# Mutating a minibinder against a TIGR00725 family protein

The target is a TIGR00725 family protein: MSVIGPGSCDADVHAAAYALGQGLARLGVAVVTGGLGGVMEAASAGAQSQGGLTIGILPGTRLEDANVYVQVPVVTGISHMRNVLVVLNGDVIVAVEGGWGTLSEFAFARKMGKVVVAMGKWSTLPDAIPAQDPASAVAAVRRQLGAMFPDWAPPHAW

The starting minibinder is: DRSEIRFEGDKATGRLAAYDEDGREVDSLRAAFEDRGLDPETLERVFERLRRSFRRLMEFLRRLR

Modelled complex:
Amino acid sequence: MSVIGPGSCDADVHAAAYALGQGLARLGVAVVTGGLGGVMEAASAGAQSQGGLTIGILPGTRLEDANVYVQVPVVTGISHMRNVLVVLNGDVIVAVEGGWGTLSEFAFARKMGKVVVAMGKWSTLPDAIPAQDPASAVAAVRRQLGAMFPDWAPPHAW
Amino acid sequence: DRSEIRFEGDKATGRLAAYDEDGREVDSLRAAFEDRGLDPETLERVFERLRRSFRRLMEFLRRLR
Repeated sequence: MSVIGPGSCDADVHAAAYALGQGLARLGVAVVTGGLGGVMEAASAGAQSQGGLTIGILPGTRLEDANVYVQVPVVTGISHMRNVLVVLNGDVIVAVEGGWGTLSEFAFARKMGKVVVAMGKWSTLPDAIPAQDPASAVAAVRRQLGAMFPDWAPPHAW
Repeated sequence: DRSEIRFEGDKATGRLAAYDEDGREVDSLRAAFEDRGLDPETLERVFERLRRSFRRLMEFLRRLR
């Protein structure tokens, strides 16, 4: 599943993205981001802190551009078109704050029929599943994954 | 802890593959990551989806020329 948001963020947004990453890892799902900073870094850090699999799809060709919490960096060299891959490789998309870049990813996700759980200002957009905090975003993701994959359940031992 | 395996897409060919530290293509992610504590079955599924989507995106962009 994929987390989208800005490449730089303040402490409050960082903390929310971190907690989101923690909760997603506890569901047993991989966390896919664009692999850079801000929300992407915070979500990756949160997921890694809980033993989750973190994947970063990078716009350039340099592995070192990935934040240190990305376990599996993937270099593409396709610049802004990488955002399409981040969306396509998520079963459910979680949008955490951001500007025009995040909005464009949100719009693309909805065009492709992807379920988007939206935090912050994105929660008021059409067809978004609103979440007021990281815990409710994780709960929404859990419900959507259960609906999409009836045999899926969070790992017990985690 | 960062993977030593290099996952790289080649926009000219539309091929995305994994390479070891010697530059040799990795045939099985399961063998490469089994002792790393990562879930190799999940990693294989994610990589296969990424491989297909990267190839299709590059094919689409090539046709726009």

All structures and mutation effects described here are computed from models of the binding interface, not measured.

## Design 1: L57Q

L57Q, in the binder's second helix, is predicted to weaken binding. It trades a hydrophobic side chain for a polar amide, but neither version can be placed reliably on the target, so contacts cannot explain the result. The starting binder remains the parent sequence, on which the next design is built.

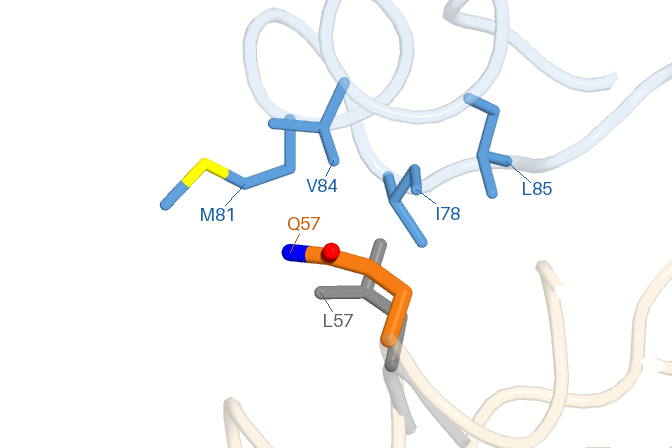
L57Q is shown with the old side chain in gray, the new one in orange, and target residues I78, M81, V84 and L85 in blue. In every panel, a dashed line is a polar contact in that particular model; a bond that most other predictions lack is treated as absent in the text.

## Design 2: R49Y

The predicted effect of R49Y, also in helix 2, is negative. A flexible, positively charged side chain becomes a neutral aromatic one. The binding mode is still uncertain, leaving no specific interaction to blame, and the mutation is dropped.

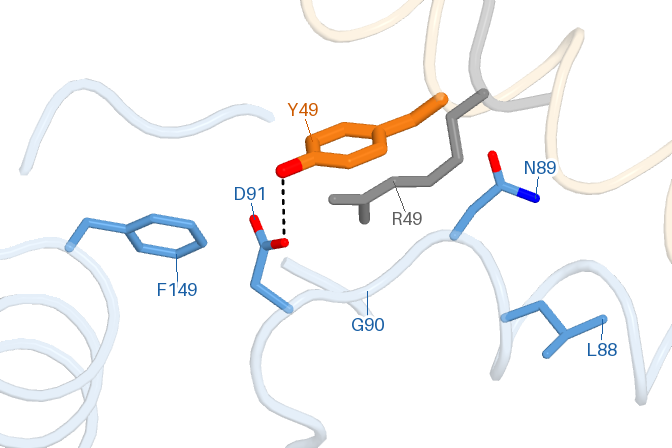
R49Y is shown with target residues L88, N89, G90, D91 and F149.

## Design 3: D1S+E8R

D1S+E8R is predicted to strengthen binding, and the binder now takes up a well-defined position. R8, in strand 1, rests against target V75, while S1, in the N-terminal loop, makes no lasting contact.

Arginine's long aliphatic stem can cover a hydrophobic side chain such as valine while its charged tip stays in water. Both mutations also remove negative charge, however, and neither is tested alone, so the credit cannot be divided. This design becomes the parent sequence.

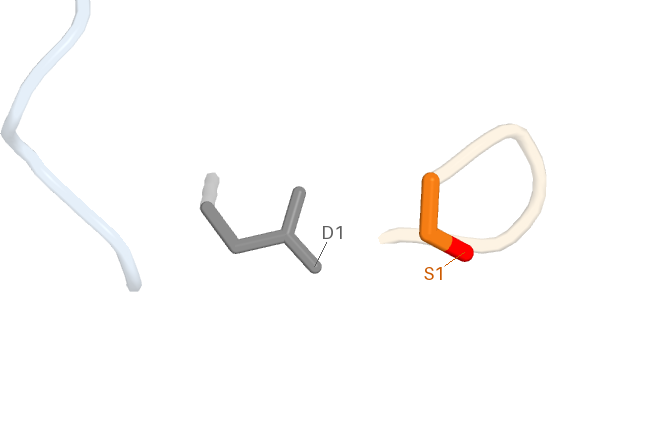
D1S is shown with the old binder laid onto the new pose and no target residue near enough to draw.

## Design 4: L43I+R49Q

With L43I+R49Q, both in helix 2, the modelled interaction gets much weaker. In the parent sequence, L43 touches target L53 and V72. Binder R49 lies against target N89 and forms a salt bridge with D91, despite the nearby positive charge of target K114.

Glutamine cannot keep that salt bridge, and β-branched isoleucine suits a helix less well than leucine. Either could explain why the binder loses its defined position. Neither mutation is kept.

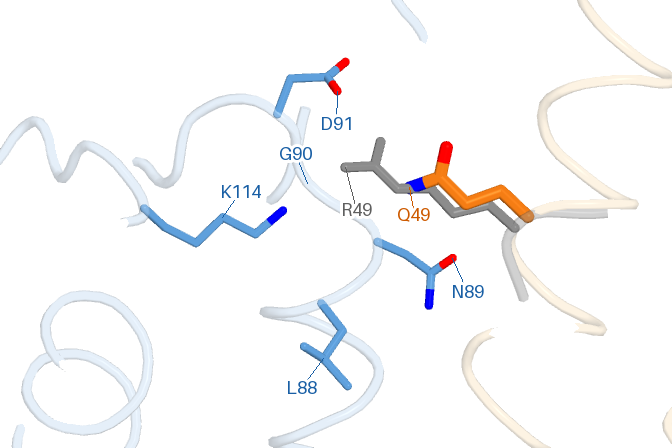
R49Q appears beside target residues L88, N89, G90, D91 and K114.

## Design 5: A12D+S28N

The loop mutations A12D+S28N are predicted to be beneficial. Neither position holds a steady contact with the target before or after, and binder K11 loses its packing against target I78, so the contacts do not explain the gain. Aspartate and asparagine both suit turns, which makes an effect on loop shape possible. Both join the parent sequence.

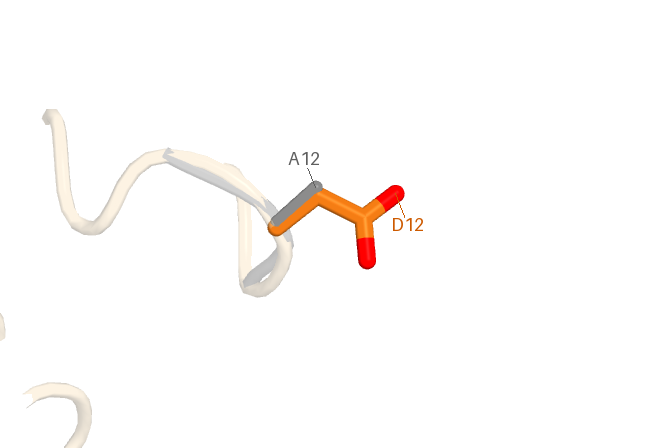
A12D is shown with no target residue close enough to draw.

## Design 6: L57Q

Repeated in the current parent sequence, L57Q is again expected to give a weaker binder. This time the contacts are readable: L57 sits against M81, V84 and L85 on a target helix. Q57 still reaches M81 and V84 but loses L85, as does binder F54. A polar amide is probably a poor match for this hydrophobic patch, and leucine stays.

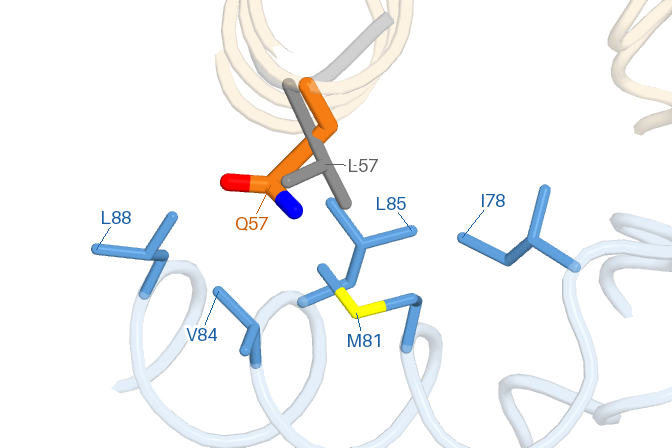
L57Q is shown among target residues I78, M81, V84, L85 and L88.

## Design 7: S3L

S3L, in the N-terminal loop, is predicted to be deleterious. S3 touches target Q71 and shares a backbone-to-backbone hydrogen bond with it, whereas L3 has no persistent contact. Binder S1 also loses a hydrogen bond to target Q48, and binder R2 leaves target P73.

Leucine has the same backbone groups as serine, so its bulk probably shifts the whole segment. The parent sequence is unchanged.

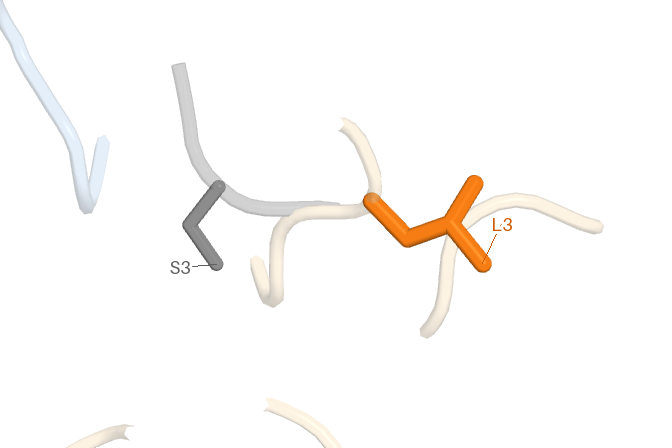
S3L is shown with the old binder overlaid on the new pose and no target residue within drawing range.

## Design 8: K11F+V46I

K11F+V46I is predicted to weaken binding greatly. In the parent sequence, loop residue K11 only grazes target T76, G77 and I78, while V46 in helix 2 meets target I55. The mutant has no dependable binding mode. Isoleucine's extra carbon might crowd I55, or phenylalanine might disturb the loop, but the pair cannot separate these ideas. Both are discarded.

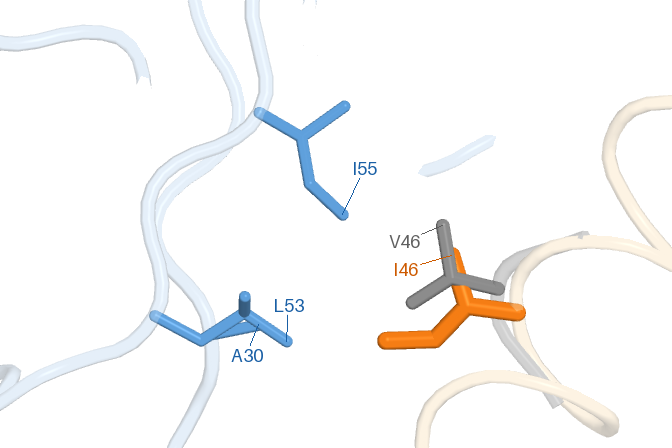
V46I is shown with target residues A30, L53 and I55.

## Design 9: K11F+L57F

K11F+L57F has a strongly negative predicted effect. Beforehand, L57 fits against target M81, V84 and L85, and K11 skims the target's T76–I78 loop. Afterwards, the binder cannot be placed with confidence.

Phenylalanine preserves hydrophobicity at position 57, though its rigid ring may fit poorly. K11F is shared with design 8, however, and could account for both results. The parent sequence stands.

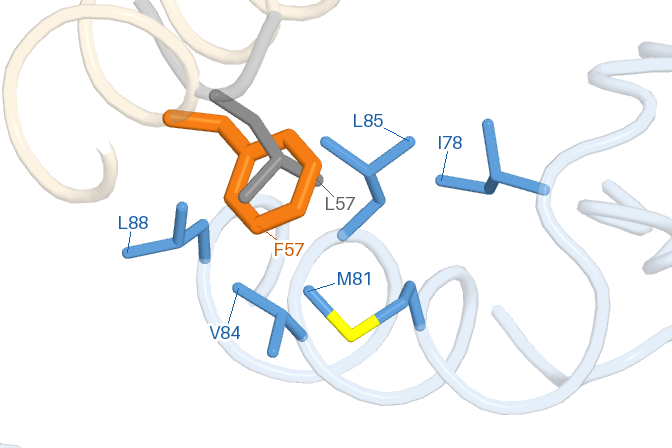
L57F appears with target residues I78, M81, V84, L85 and L88.

## Design 10: L50A

The helix 2 mutant L50A is expected to be a far weaker binder. L50 contacts V74 on a target strand and N89 on a target helix, and its backbone hydrogen-bonds to N89. With alanine, the model no longer settles on an arrangement.

Alanine favors helices and retains the backbone groups, so lost side-chain packing is the likeliest cause. This single mutation isolates the importance of L50, which is retained.

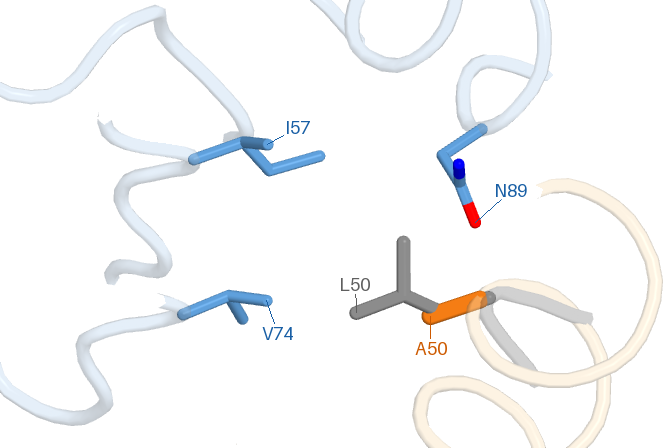
L50A is shown beside target residues I57, V74 and N89.

## Design 11: I5W+L57A

The modelled interaction gets much weaker with I5W+L57A. Loop residue I5 originally brushes target Q71, V72 and P73, and L57 covers target M81, V84 and L85. The mutant's placement is uncertain. Alanine is probably too short to cover that patch, while tryptophan adds considerable bulk just before strand 1. Either may contribute, and neither is carried forward.

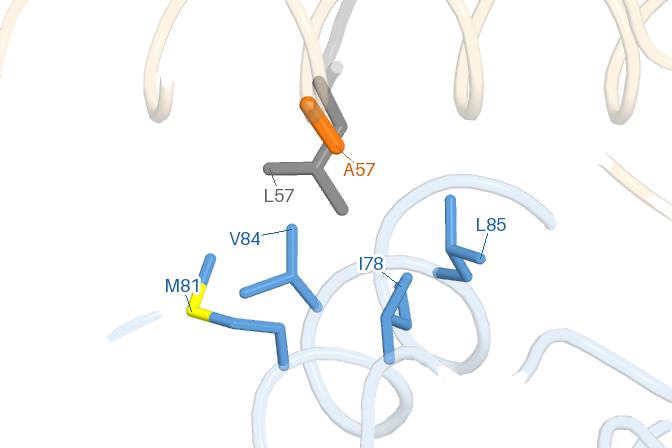
L57A is shown with target residues I78, M81, V84 and L85.

## Design 12: S3V+F7V

S3V+F7V is predicted to weaken binding. In strand 1, V7 keeps F7's backbone hydrogen bonds to target P73 and V75 and its contact with V74, but no longer reaches V72. V3 still touches target Q71 but loses the backbone hydrogen bond. Binder S1 also lets go of target Q48, and binder R2 of target A66 and P73.

The strand pairing survives, so the cost may come from reduced hydrophobic coverage, a loosened N-terminus, or both. The design is set aside.

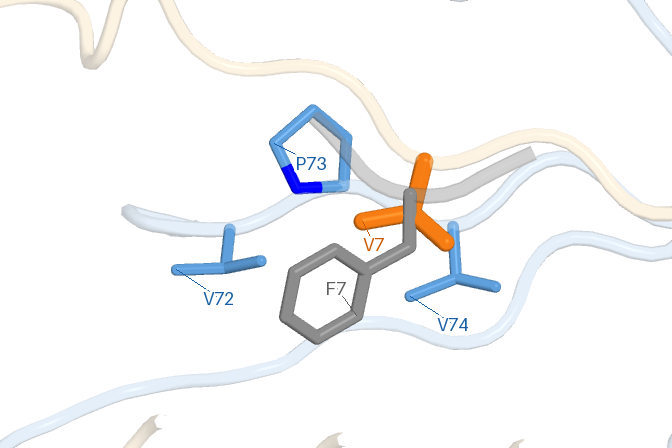
F7V appears alongside target residues V72, P73 and V74.

## Design 13: L43G

The predicted effect of L43G, in helix 2, is positive. L43 lies against target L53 and V72, whereas G43 hardly reaches L53. However, F33 from the binder's first helix now contacts both L53 and V72.

Glycine usually costs helix stability, but here removing the side chain seems to let an aromatic ring take over the hydrophobic surface. The gain comes even though binder S1 and R2 lose their contacts with target Q48, A66 and P73, suggesting that those are dispensable. L43G enters the parent sequence.

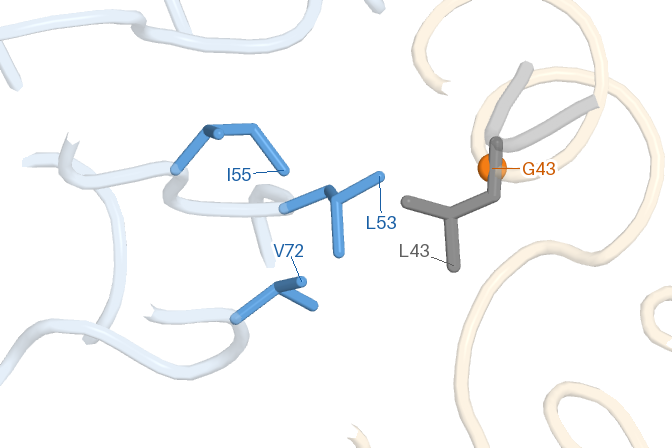
L43G is shown with target residues L53, I55 and V72.

## Design 14: F54M+M58T

F54M+M58T, in helix 2, is predicted to be deleterious. F54 spans target T76, I78 and L85, while M54 keeps only T76. M58 reaches target I78, but the shorter, more polar T58 finds no steady partner.

Binder K11 gains contact with target G77, and binder L57 with target I78 and M81. These apparently do not make up for the lost hydrophobic packing, and both mutations are dropped.

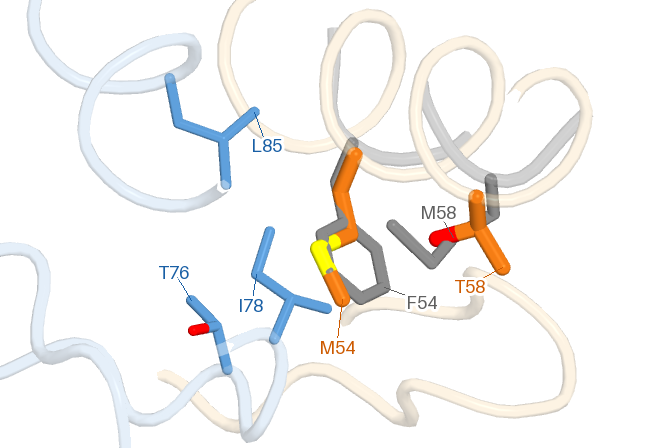
F54M+M58T is shown with target residues T76, I78 and L85.

## Design 15: I5T+K11F

I5T+K11F is expected to make a much weaker binder. Both loop positions touch the target only lightly in the parent sequence, I5 at Q71–P73 and K11 at T76–I78, yet the mutant lacks a reliable placement. Such faint contacts explain little. Every design containing K11F has fared very poorly, which casts suspicion on it without isolating it. Neither mutation is adopted.

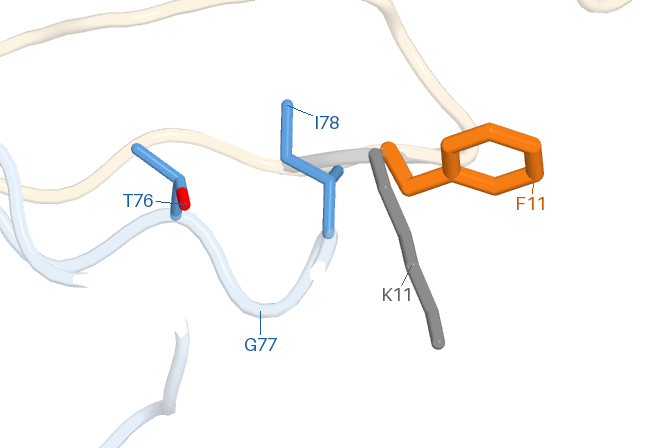
K11F appears next to target residues T76, G77 and I78.

## Design 16: E4G

With E4G, in the N-terminal loop, the modelled interaction gets stronger. E4 only skims target Q71 and G4 makes no lasting contact, but the neighboring binder residue S3 gains packing against Q71. Glycine's backbone freedom may help the loop settle, although removing a negative charge could also matter. E4G is carried forward.

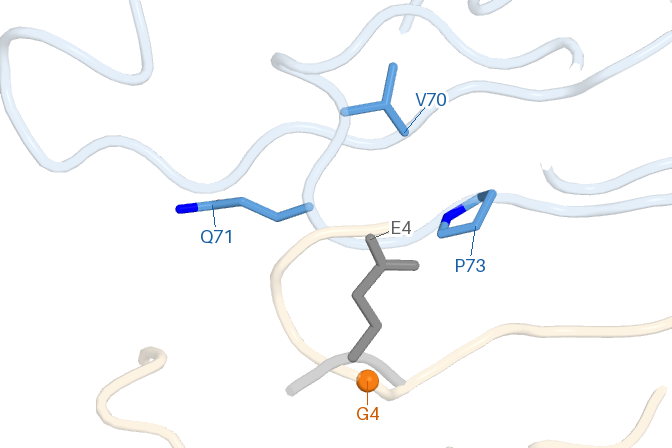
E4G is shown with target residues V70, Q71 and P73.

## Design 17: F33T+R49L

F33T+R49L is predicted to weaken binding sharply, leaving no well-defined complex. Threonine is probably too small to replace the F33 ring against target L53 and V72. Leucine might still touch target N89, but it cannot reproduce R49's salt bridge to target D91. The individual costs are unknown, and the parent sequence is kept.

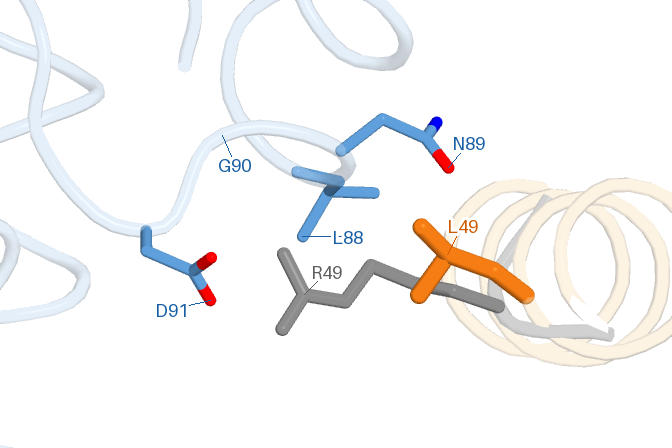
R49L is shown beside target residues L88, N89, G90 and D91.

## Design 18: I5Y+K11E

I5Y+K11E is predicted to be highly deleterious. In the parent sequence, I5 lightly touches target Q71–P73, and K11 now leans on target I78. The mutant has no trustworthy binding mode. Glutamate reverses the charge and shortens the aliphatic stem at position 11, while tyrosine adds bulk at position 5. Either could unsettle the loops flanking strand 1, and both are rejected.

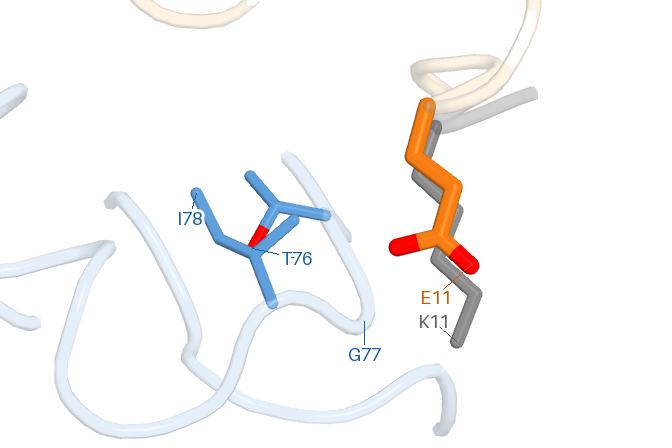
K11E is shown with target residues T76, G77 and I78.

## What this target wants from a binder

The best sequence is design 16, carrying D1S+E4G+E8R+A12D+S28N+L43G. It has a confidently modelled interface and is predicted to bind far more strongly than the starting binder.

Its sequence is: SRSGIRFRGDKDTGRLAAYDEDGREVDNLRAAFEDRGLDPETGERVFERLRRSFRRLMEFLRRLR

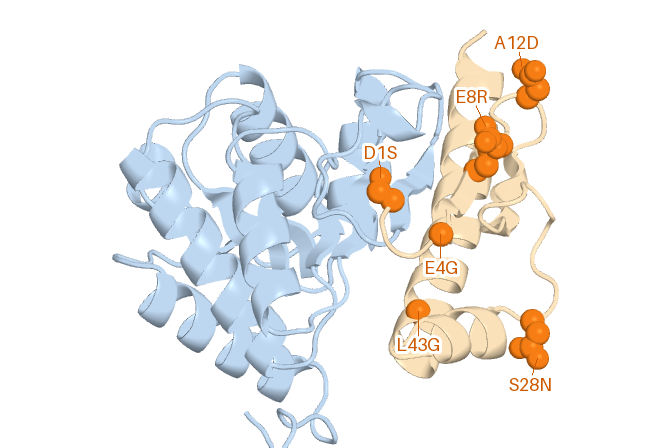
The final complex shows the target in pale blue, the binder in pale orange, and side chains that differ from the start as orange spheres.

The predictions favor a binder strand that pairs with the target's strand. Binder F7 makes backbone hydrogen bonds to target P73 and V75, and G9 to V75. Large side chains add coverage: R6 on target L63 and P73, F7 on V72 and V74, and R8 on V75. Near target Q71, the small binder residues S3 and G4 are preferred.

They also favor broad hydrophobic packing from the binder's helices. Position 50 needs leucine's reach toward target V74 and N89, and leucine at 57 suits target V84 and L85. Binder F54, M58 and L61 extend the coverage across target T76, I78 and M81. Binder V46 meets target I55, and aromatic F33 covers target L53 and V72 when position 43 is glycine. On the polar side, positively charged R49 pairs with target D91, and binder S53 hydrogen-bonds to target N89.

The clearest changes to avoid in the binder are truncating L50, putting a polar amide at 57 and placing a bulky hydrophobic residue at 3. The predictions also disfavor designs that remove R49's charge, shrink F7, F33, F54 or M58, enlarge V46, or replace I5 or K11, although nearly all that evidence comes from paired mutations.